# Side-chain requirements for a nanobody directed at LptC

The surface covered by the binder consists of neighbouring β-strands and their adjoining loops, where charged and polar side chains lie among aromatic and aliphatic ones. It belongs to LptC, the periplasmic protein of the lipopolysaccharide export ABC transporter of Pseudomonadota. The binder is a nanobody (VHH). All structures and binding outcomes here are predictions, unsupported by any experimental measurement.

Target sequence: MFKFFFKLTLLLFLTTGSYLAYLSTNQLEIETSLDSSEKIYSLKNAEFFGSDPDGKLTYKVFSKKAKTESGNSQIILEQVELKYYSDELNDWKISSEKGEMYDDANLLVLSGNVVIKNSSTLRPSLIETEYIEINPNKMTIATNKEVTITLNNNTIEAVGFNATLEKNQIKFRTRNAPISVD

Starting nanobody: QVQLQESGGGLVQPGGSLRLSCAASGFTFDDYPMNWVRQAPGEGREWVSSITPAGSVTYYADSVKGRFTIARDNVKNTLYLLMDSLKSDDTAVYYCARSRGLPRKRISGIDSWGQGTQVTVSS

Predicted starting complex, target first:
Amino acid sequence: MFKFFFKLTLLLFLTTGSYLAYLSTNQLEIETSLDSSEKIYSLKNAEFFGSDPDGKLTYKVFSKKAKTESGNSQIILEQVELKYYSDELNDWKISSEKGEMYDDANLLVLSGNVVIKNSSTLRPSLIETEYIEINPNKMTIATNKEVTITLNNNTIEAVGFNATLEKNQIKFRTRNAPISVD
Amino acid sequence: QVQLQESGGGLVQPGGSLRLSCAASGFTFDDYPMNWVRQAPGEGREWVSSITPAGSVTYYADSVKGRFTIARDNVKNTLYLLMDSLKSDDTAVYYCARSRGLPRKRISGIDSWGQGTQVTVSS
């Protein structure tokens, strides 16, 4: 029952005074509650990196603010940007107002003005929605909400969207996709 | 109010299969992660499986991985558990459960429960 409480509380406690005075452009902030069982760790201008099995950088998640709550393995993000660094996906960028990252790195949840862009082609792609689930390692995205998809200046509106991001294209399926242009 | 109604339980031989269903009402189903939890006779509750709101990611307890499949239909507001290769150790009451956060091998964060459906695996 109490097996989780002890794991995350010790690590940064020893560094609070000296590191806060030492900060540079990427600030580390440590917020400690008055209750020792409730610790919140917070970072400004946080970056999280994903690598392939050979250790080569494949994607980066940037957020203006990242925090985690005691006893919880998820990281809460504000003002999020996901960018791919592989030769196959260099032109894909995903942004949102809020995000949640789960520590197994297989799930990034983005919400609030979610925008997915590809600008590497002569025919750019834009996908807009309010909520999306991303597996950054598989490069797959899904939403159960309304989505607006703009391809080569044509606009499609749908409810429900699943896709795999690829070089210079997107393979997708929608649940109810009237092909319409406003 | 939140209502979760399980069905599809029954008696099955070892190696058999069952499909459990859970009808959900009283809340916006596709805003929530959903879970299956089981309770064997005389034991505590054991988390079995979880699925994200859009259904893109699934999690399984090690004891059922590769044999059970969680799925959801957000049009029908229904959660499923497809159980294959059933063993006597799978005998339990199976509960449909709603959570706010995805549980990782535990039942913390569950805020609503169904009444459960009995699964019995017996030779």

Numbering is sequential along each chain and follows no antibody scheme. In the starting model, D30 and D31 of CDR1 form salt bridges with target K145, and D30 also hydrogen-bonds to target N144. In CDR2, T52, S56 and the backbone of A54 hydrogen-bond to target E133, while T52 and V57 rest against target L107. In CDR3, L102 lies against target Y102, and R104 engages target S73 and D103. Each candidate is made from and compared with the reference, the best design so far, which is initially the starting nanobody.

1. With S56D, predicted affinity falls sharply. The CDR2 serine hydrogen-bonds to target E133, whereas the aspartate variant cannot be placed on the target with confidence. Exchanging a hydroxyl donor for a carboxylate probably removes that bond and brings like charges together.

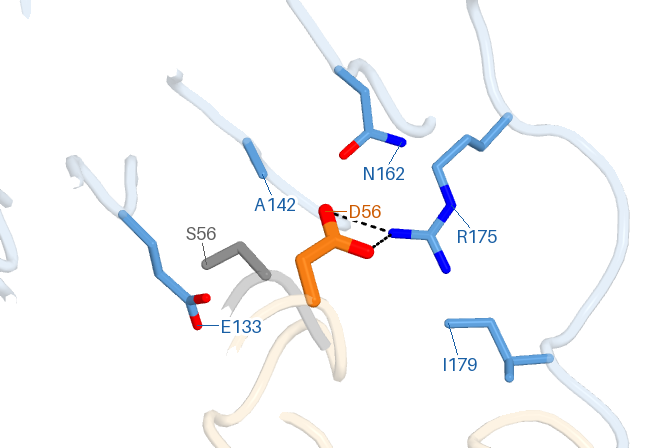
The S56D replacement, with the old side chain in gray, the new one in orange and target residues, including E133, A142 and R175, in blue. Only one of the repeated predictions is pictured each time, with dashes for its possible hydrogen bonds; the text counts only contacts that most of the models share.

2. A54N is far inferior by the score. In the reference, this CDR2 alanine fits against target E133, T143 and N144 while its backbone bonds to E133. No reliable complex emerges with asparagine, which suggests that the space is too tight for its amide.

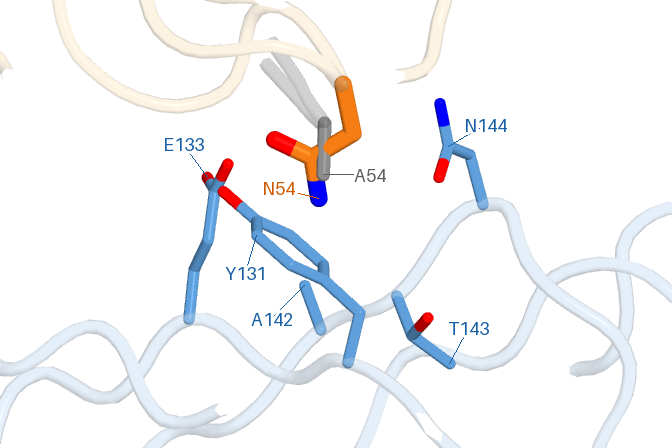
A54N is shown with target Y131, E133, A142, T143 and N144.

3. A54R brings a large predicted loss. Arginine could in principle pair with target E133, but the alanine's close contacts give way to an uncertain binding mode. Its bulk presumably outweighs any benefit of complementary charge.

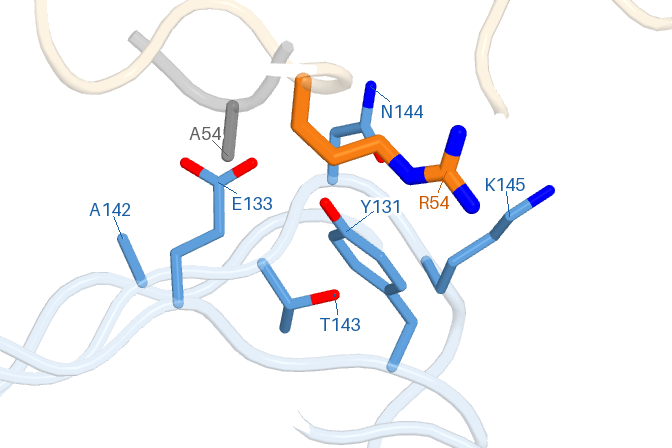
A54R appears among target residues including E133, T143, N144 and K145.

4. Computed binding goes down with D31I. The CDR1 aspartate forms a salt bridge with target K145, which a hydrocarbon side chain cannot maintain. Loss of that pairing is a plausible cause, although the candidate's placement is too doubtful to confirm it.

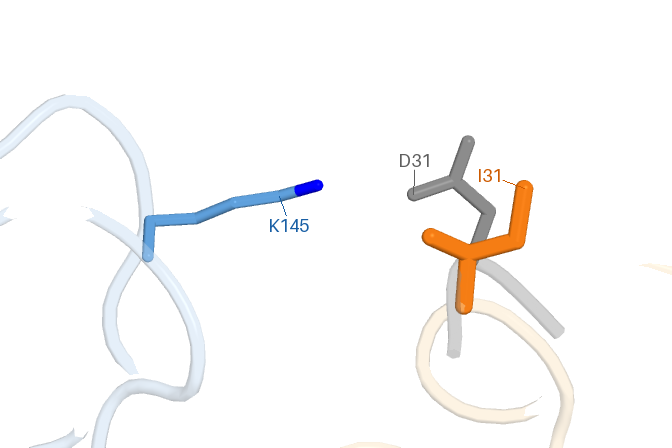
D31I is drawn with target K145.

5. A54P makes the nanobody much less likely to bind, by the model. No dependable pose remains to compare with the alanine's backbone bond to target E133. Proline adds bulk, lacks an amide hydrogen and restricts the backbone, any of which could disturb this closely fitted part of CDR2.

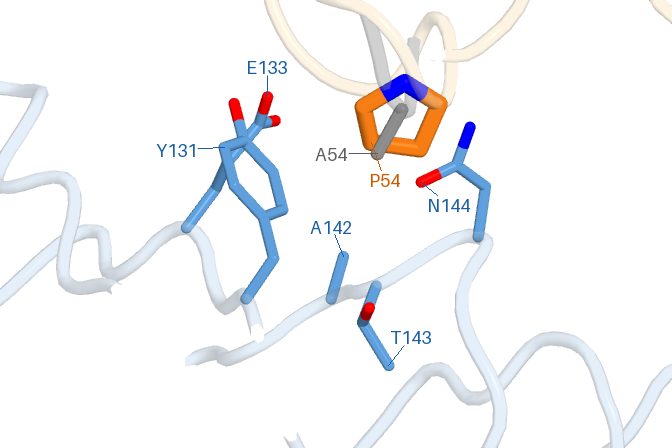
A close-up shows A54P with target Y131, E133 and A142 to N144.

6. Predicted affinity falls with D31E. Glutamate retains the charge that pairs with target K145, yet the model finds no convincing arrangement for the complex. Taken with the isoleucine result, this suggests that position 31 depends on aspartate's shorter reach as well as its charge.

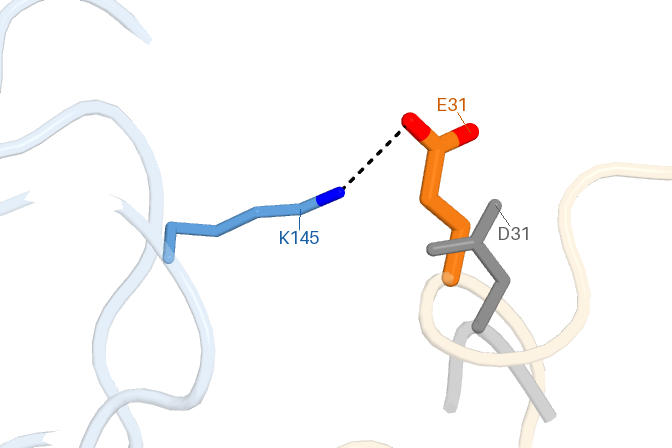
D31E is shown alongside target K145.

7. Y59A leaves computed binding about level. The CDR2 tyrosine only grazes target L107, and alanine has no persistent contact, while binder R104 gains a salt bridge to target D104. The ring appears to contribute little in this setting, and the starting nanobody remains the reference.

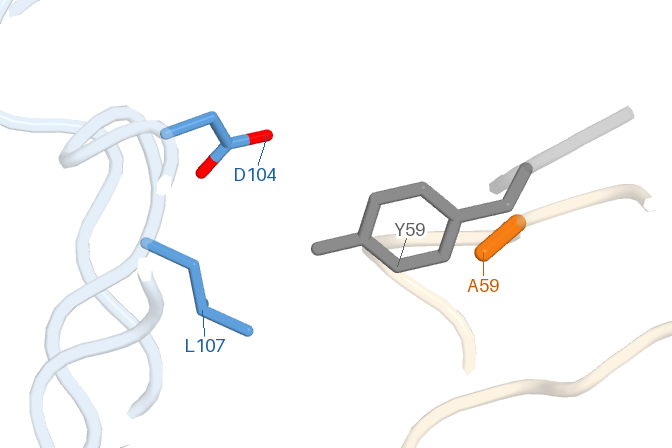
Y59A appears with target D104 and L107.

8. A large predicted loss follows L102R. The CDR3 leucine lies against target Y102, whereas the arginine variant has no well-defined position. A flexible, charged side chain is probably a poor substitute at this hydrophobic contact.

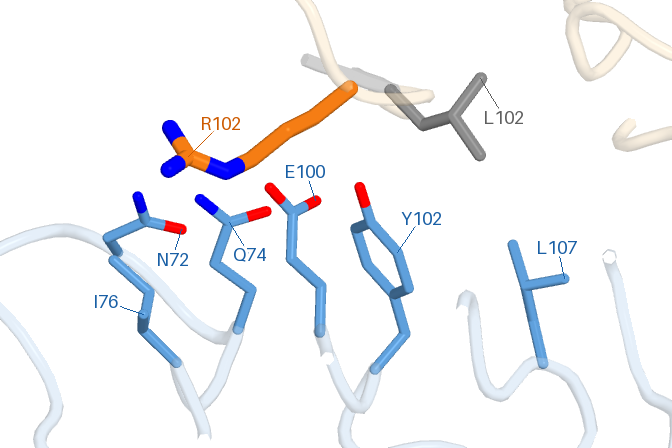
L102R is laid onto the earlier design's pose, with target residues including E100, Y102 and L107.

9. The S56Y candidate is far inferior by the score. Serine's hydrogen bond to target E133 has no identifiable successor, since the new complex is unreliable. Tyrosine carries its hydroxyl much farther from the backbone, so this result and S56D together point to a need for a short, neutral donor.

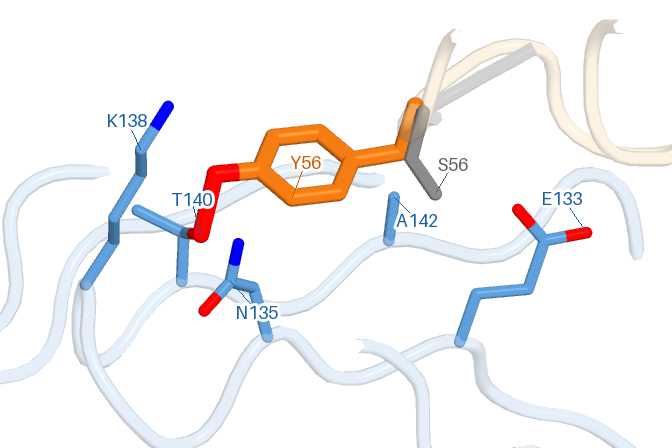
S56Y is drawn with target E133, N135, K138, T140 and A142.

10. With G55A, predicted affinity rises. Glycine and alanine alike make only glancing contact with target E133, so direct contacts do not explain the gain. Elsewhere, binder S56 now rests against E133 and binder Y59 hydrogen-bonds to target D103, while binder D30 loses its packing against target N144. The methyl group may restrict CDR2 to a more favourable shape. This candidate becomes the reference.

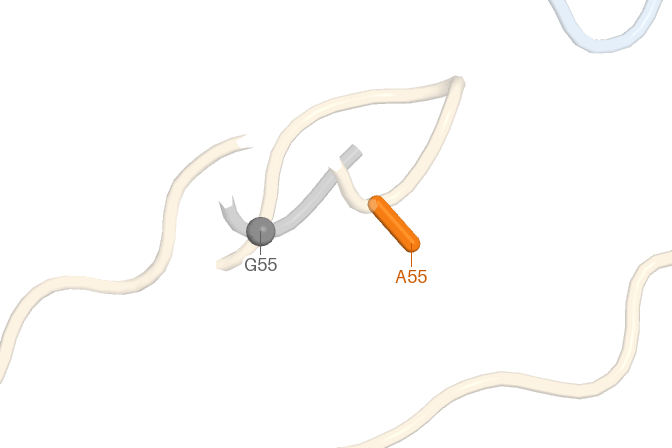
G55A is shown with no target residue near enough to be drawn.

11. G101R yields a predicted gain. The CDR3 glycine scarcely reaches target Y102, whereas arginine extends along target Q74, I76 and E100 and forms a salt bridge with E100. Its long chain seems to cover unused surface while delivering a positive charge to an acidic partner. G101R joins G55A in the reference.

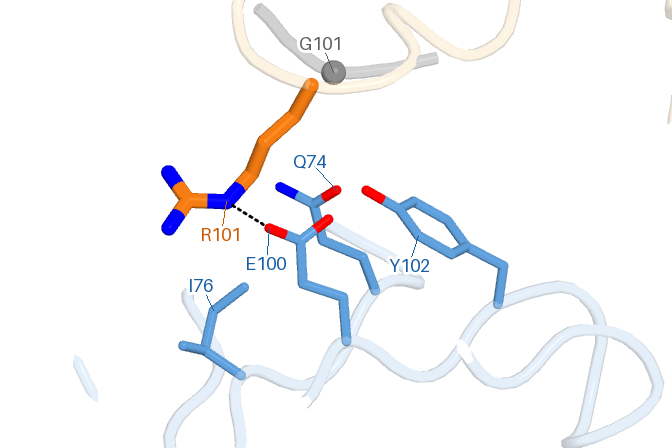
G101R appears with target Q74, I76, E100 and Y102.

12. R101H is roughly equivalent by the score. Histidine gives up the salt bridge and the packing against target I76 and E100, but stays against target Q74 and hydrogen-bonds to E100. Binder R106 also gains contact with target G71. These interactions may offset the losses, and the reference keeps arginine.

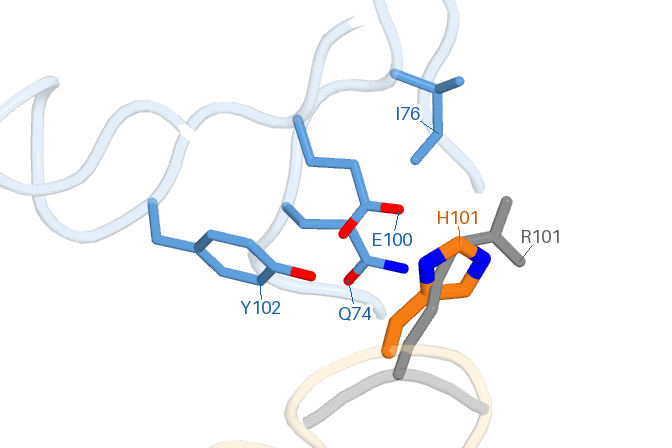
R101H is shown with target Q74, I76, E100 and Y102.

13. R101N sends computed binding down. Of arginine's partners, asparagine retains only target Q74, losing I76 and E100. Because histidine also loses I76 without a clear penalty, the polar link to E100 is the likelier requirement. Arginine is again retained.

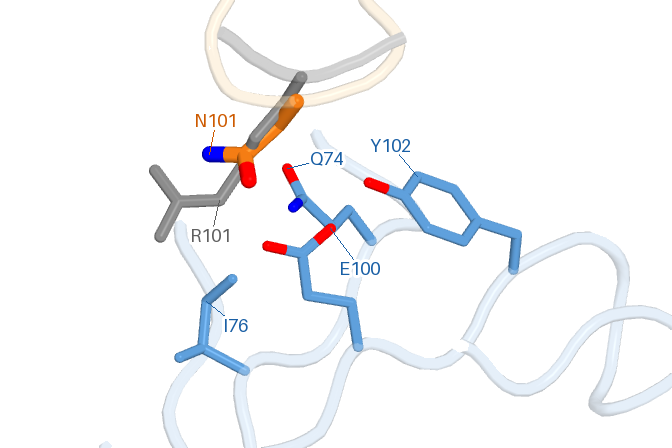
A close-up shows R101N with target Q74, I76, E100 and Y102.

14. Predicted affinity falls steeply with A54L. The reference alanine now nestles against target E133, A142, T143 and N144 and keeps its backbone bond, but the leucine variant cannot be docked with any certainty. That a hydrophobic replacement fares as poorly as the polar ones argues for a limit on size.

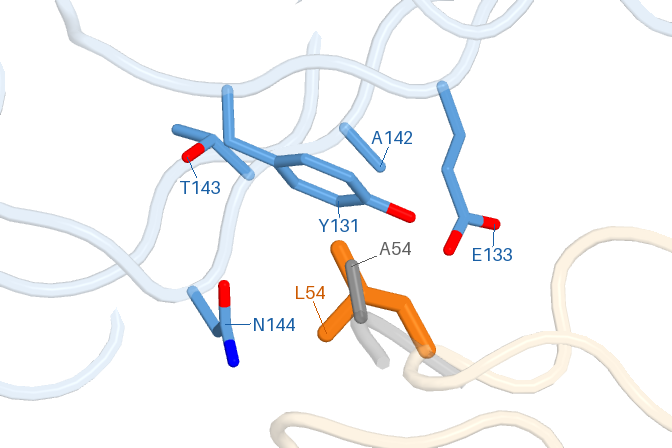
A54L is drawn with target Y131, E133, A142, T143 and N144.

15. L102I produces no appreciable predicted change. Isoleucine rests against target Y102 just as leucine does. In light of the arginine result, this contact seems to favour a hydrophobic side chain while tolerating different branching. Leucine stays in the reference.

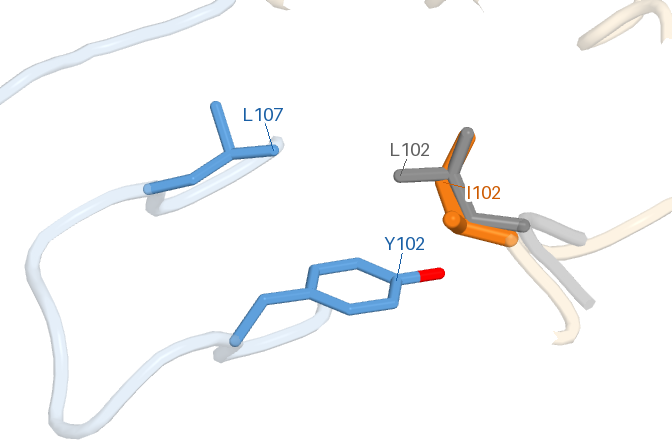
L102I appears alongside target Y102 and L107.

16. By the model, T52N is much less likely to bind. The CDR2 threonine both hydrogen-bonds to target E133 and presses against it, and no trustworthy pose is found with asparagine. An amide can also donate hydrogen bonds, so threonine's shape and the position of its hydroxyl probably matter more than polarity alone.

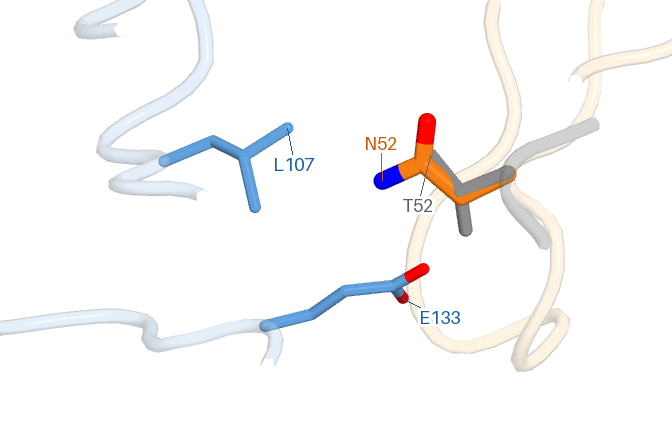
T52N is shown with target L107 and E133.

17. Computed binding goes down markedly with A54D. The alanine's snug fit against target E133 and A142 to N144 gives way to a poorly determined complex. Repulsion from E133 may contribute, but crowding is the explanation that fits every replacement tried here.

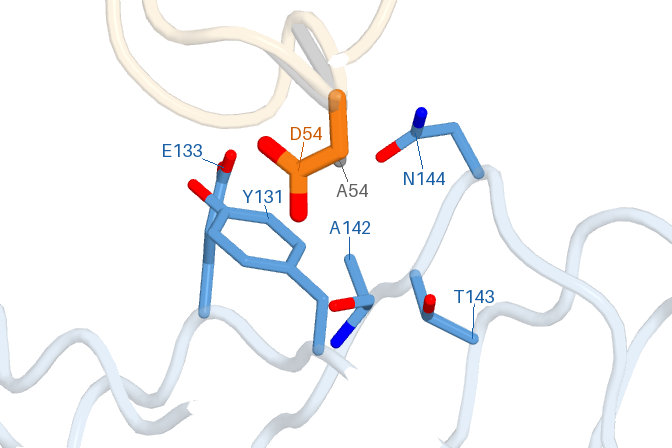
A54D is laid onto the earlier design's pose, with target Y131, E133 and A142 to N144.

18. P53N is superior by the score. The CDR2 proline lies against target Y131, and asparagine preserves that contact while adding a backbone hydrogen bond to target E133. Removing the proline ring frees a backbone NH, so the gain may owe more to the main chain than to the new side chain. The replacement is carried forward.

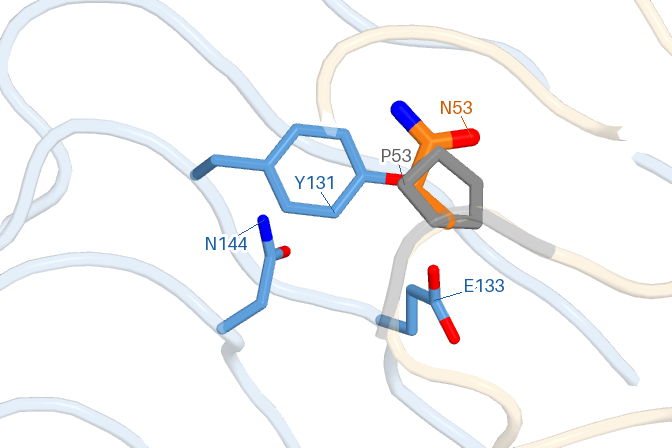
P53N is drawn with target Y131, E133 and N144.

The best design overall is P53N+G55A+G101R. Its predicted affinity is far above that of the starting nanobody, although the interface is modelled with only moderate confidence.

Final nanobody: QVQLQESGGGLVQPGGSLRLSCAASGFTFDDYPMNWVRQAPGEGREWVSSITNAASVTYYADSVKGRFTIARDNVKNTLYLLMDSLKSDDTAVYYCARSRRLPRKRISGIDSWGQGTQVTVSS

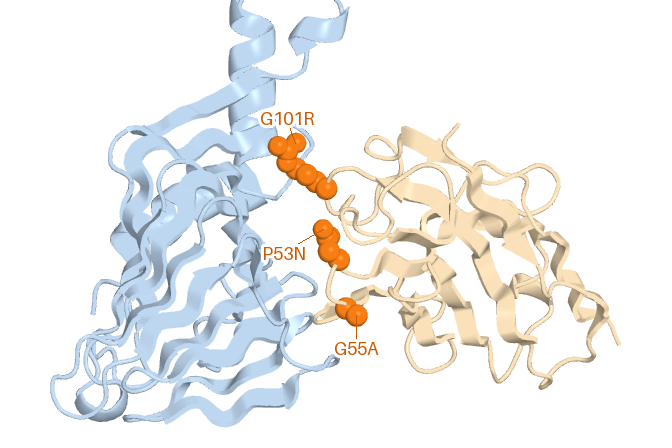
The whole final complex is shown with the target in pale blue, the binder in pale orange and the side chains that differ from the start as orange spheres.

The predictions favour a binder whose CDR2 fits closely around target E133 and supplies it with hydrogen bonds from both side chains and backbone. This means threonine at 52, serine at 56 and alanine at 54, where the loop meets target A142 to N144. Asparagine is preferred to proline at 53, and alanine to glycine at 55, both perhaps through effects on the backbone. Binder V57 covers target L107 but is untested. Binder Y59 contacts target D103 in the final model, although its removal from the starting design makes little difference.

Beyond CDR2, the model favours complementary charges and a hydrophobic contact. In CDR1, aspartate at 31 pairs with target K145, supported by the untested D30. In CDR3, position 101 is best served by a side chain that bonds to target E100, either arginine or histidine, and position 102 by leucine or isoleucine against target Y102. Binder R104 and R106 add polar contacts with the target's loops, though no candidate tests their importance.

The replacements to avoid, by these predictions, are anything larger than alanine at 54, including proline, an acidic or bulky residue at 56, asparagine at 52 or 101, and arginine at 102. Isoleucine and even glutamate are disfavoured at 31, which suggests that on this surface the reach of a side chain matters alongside its charge.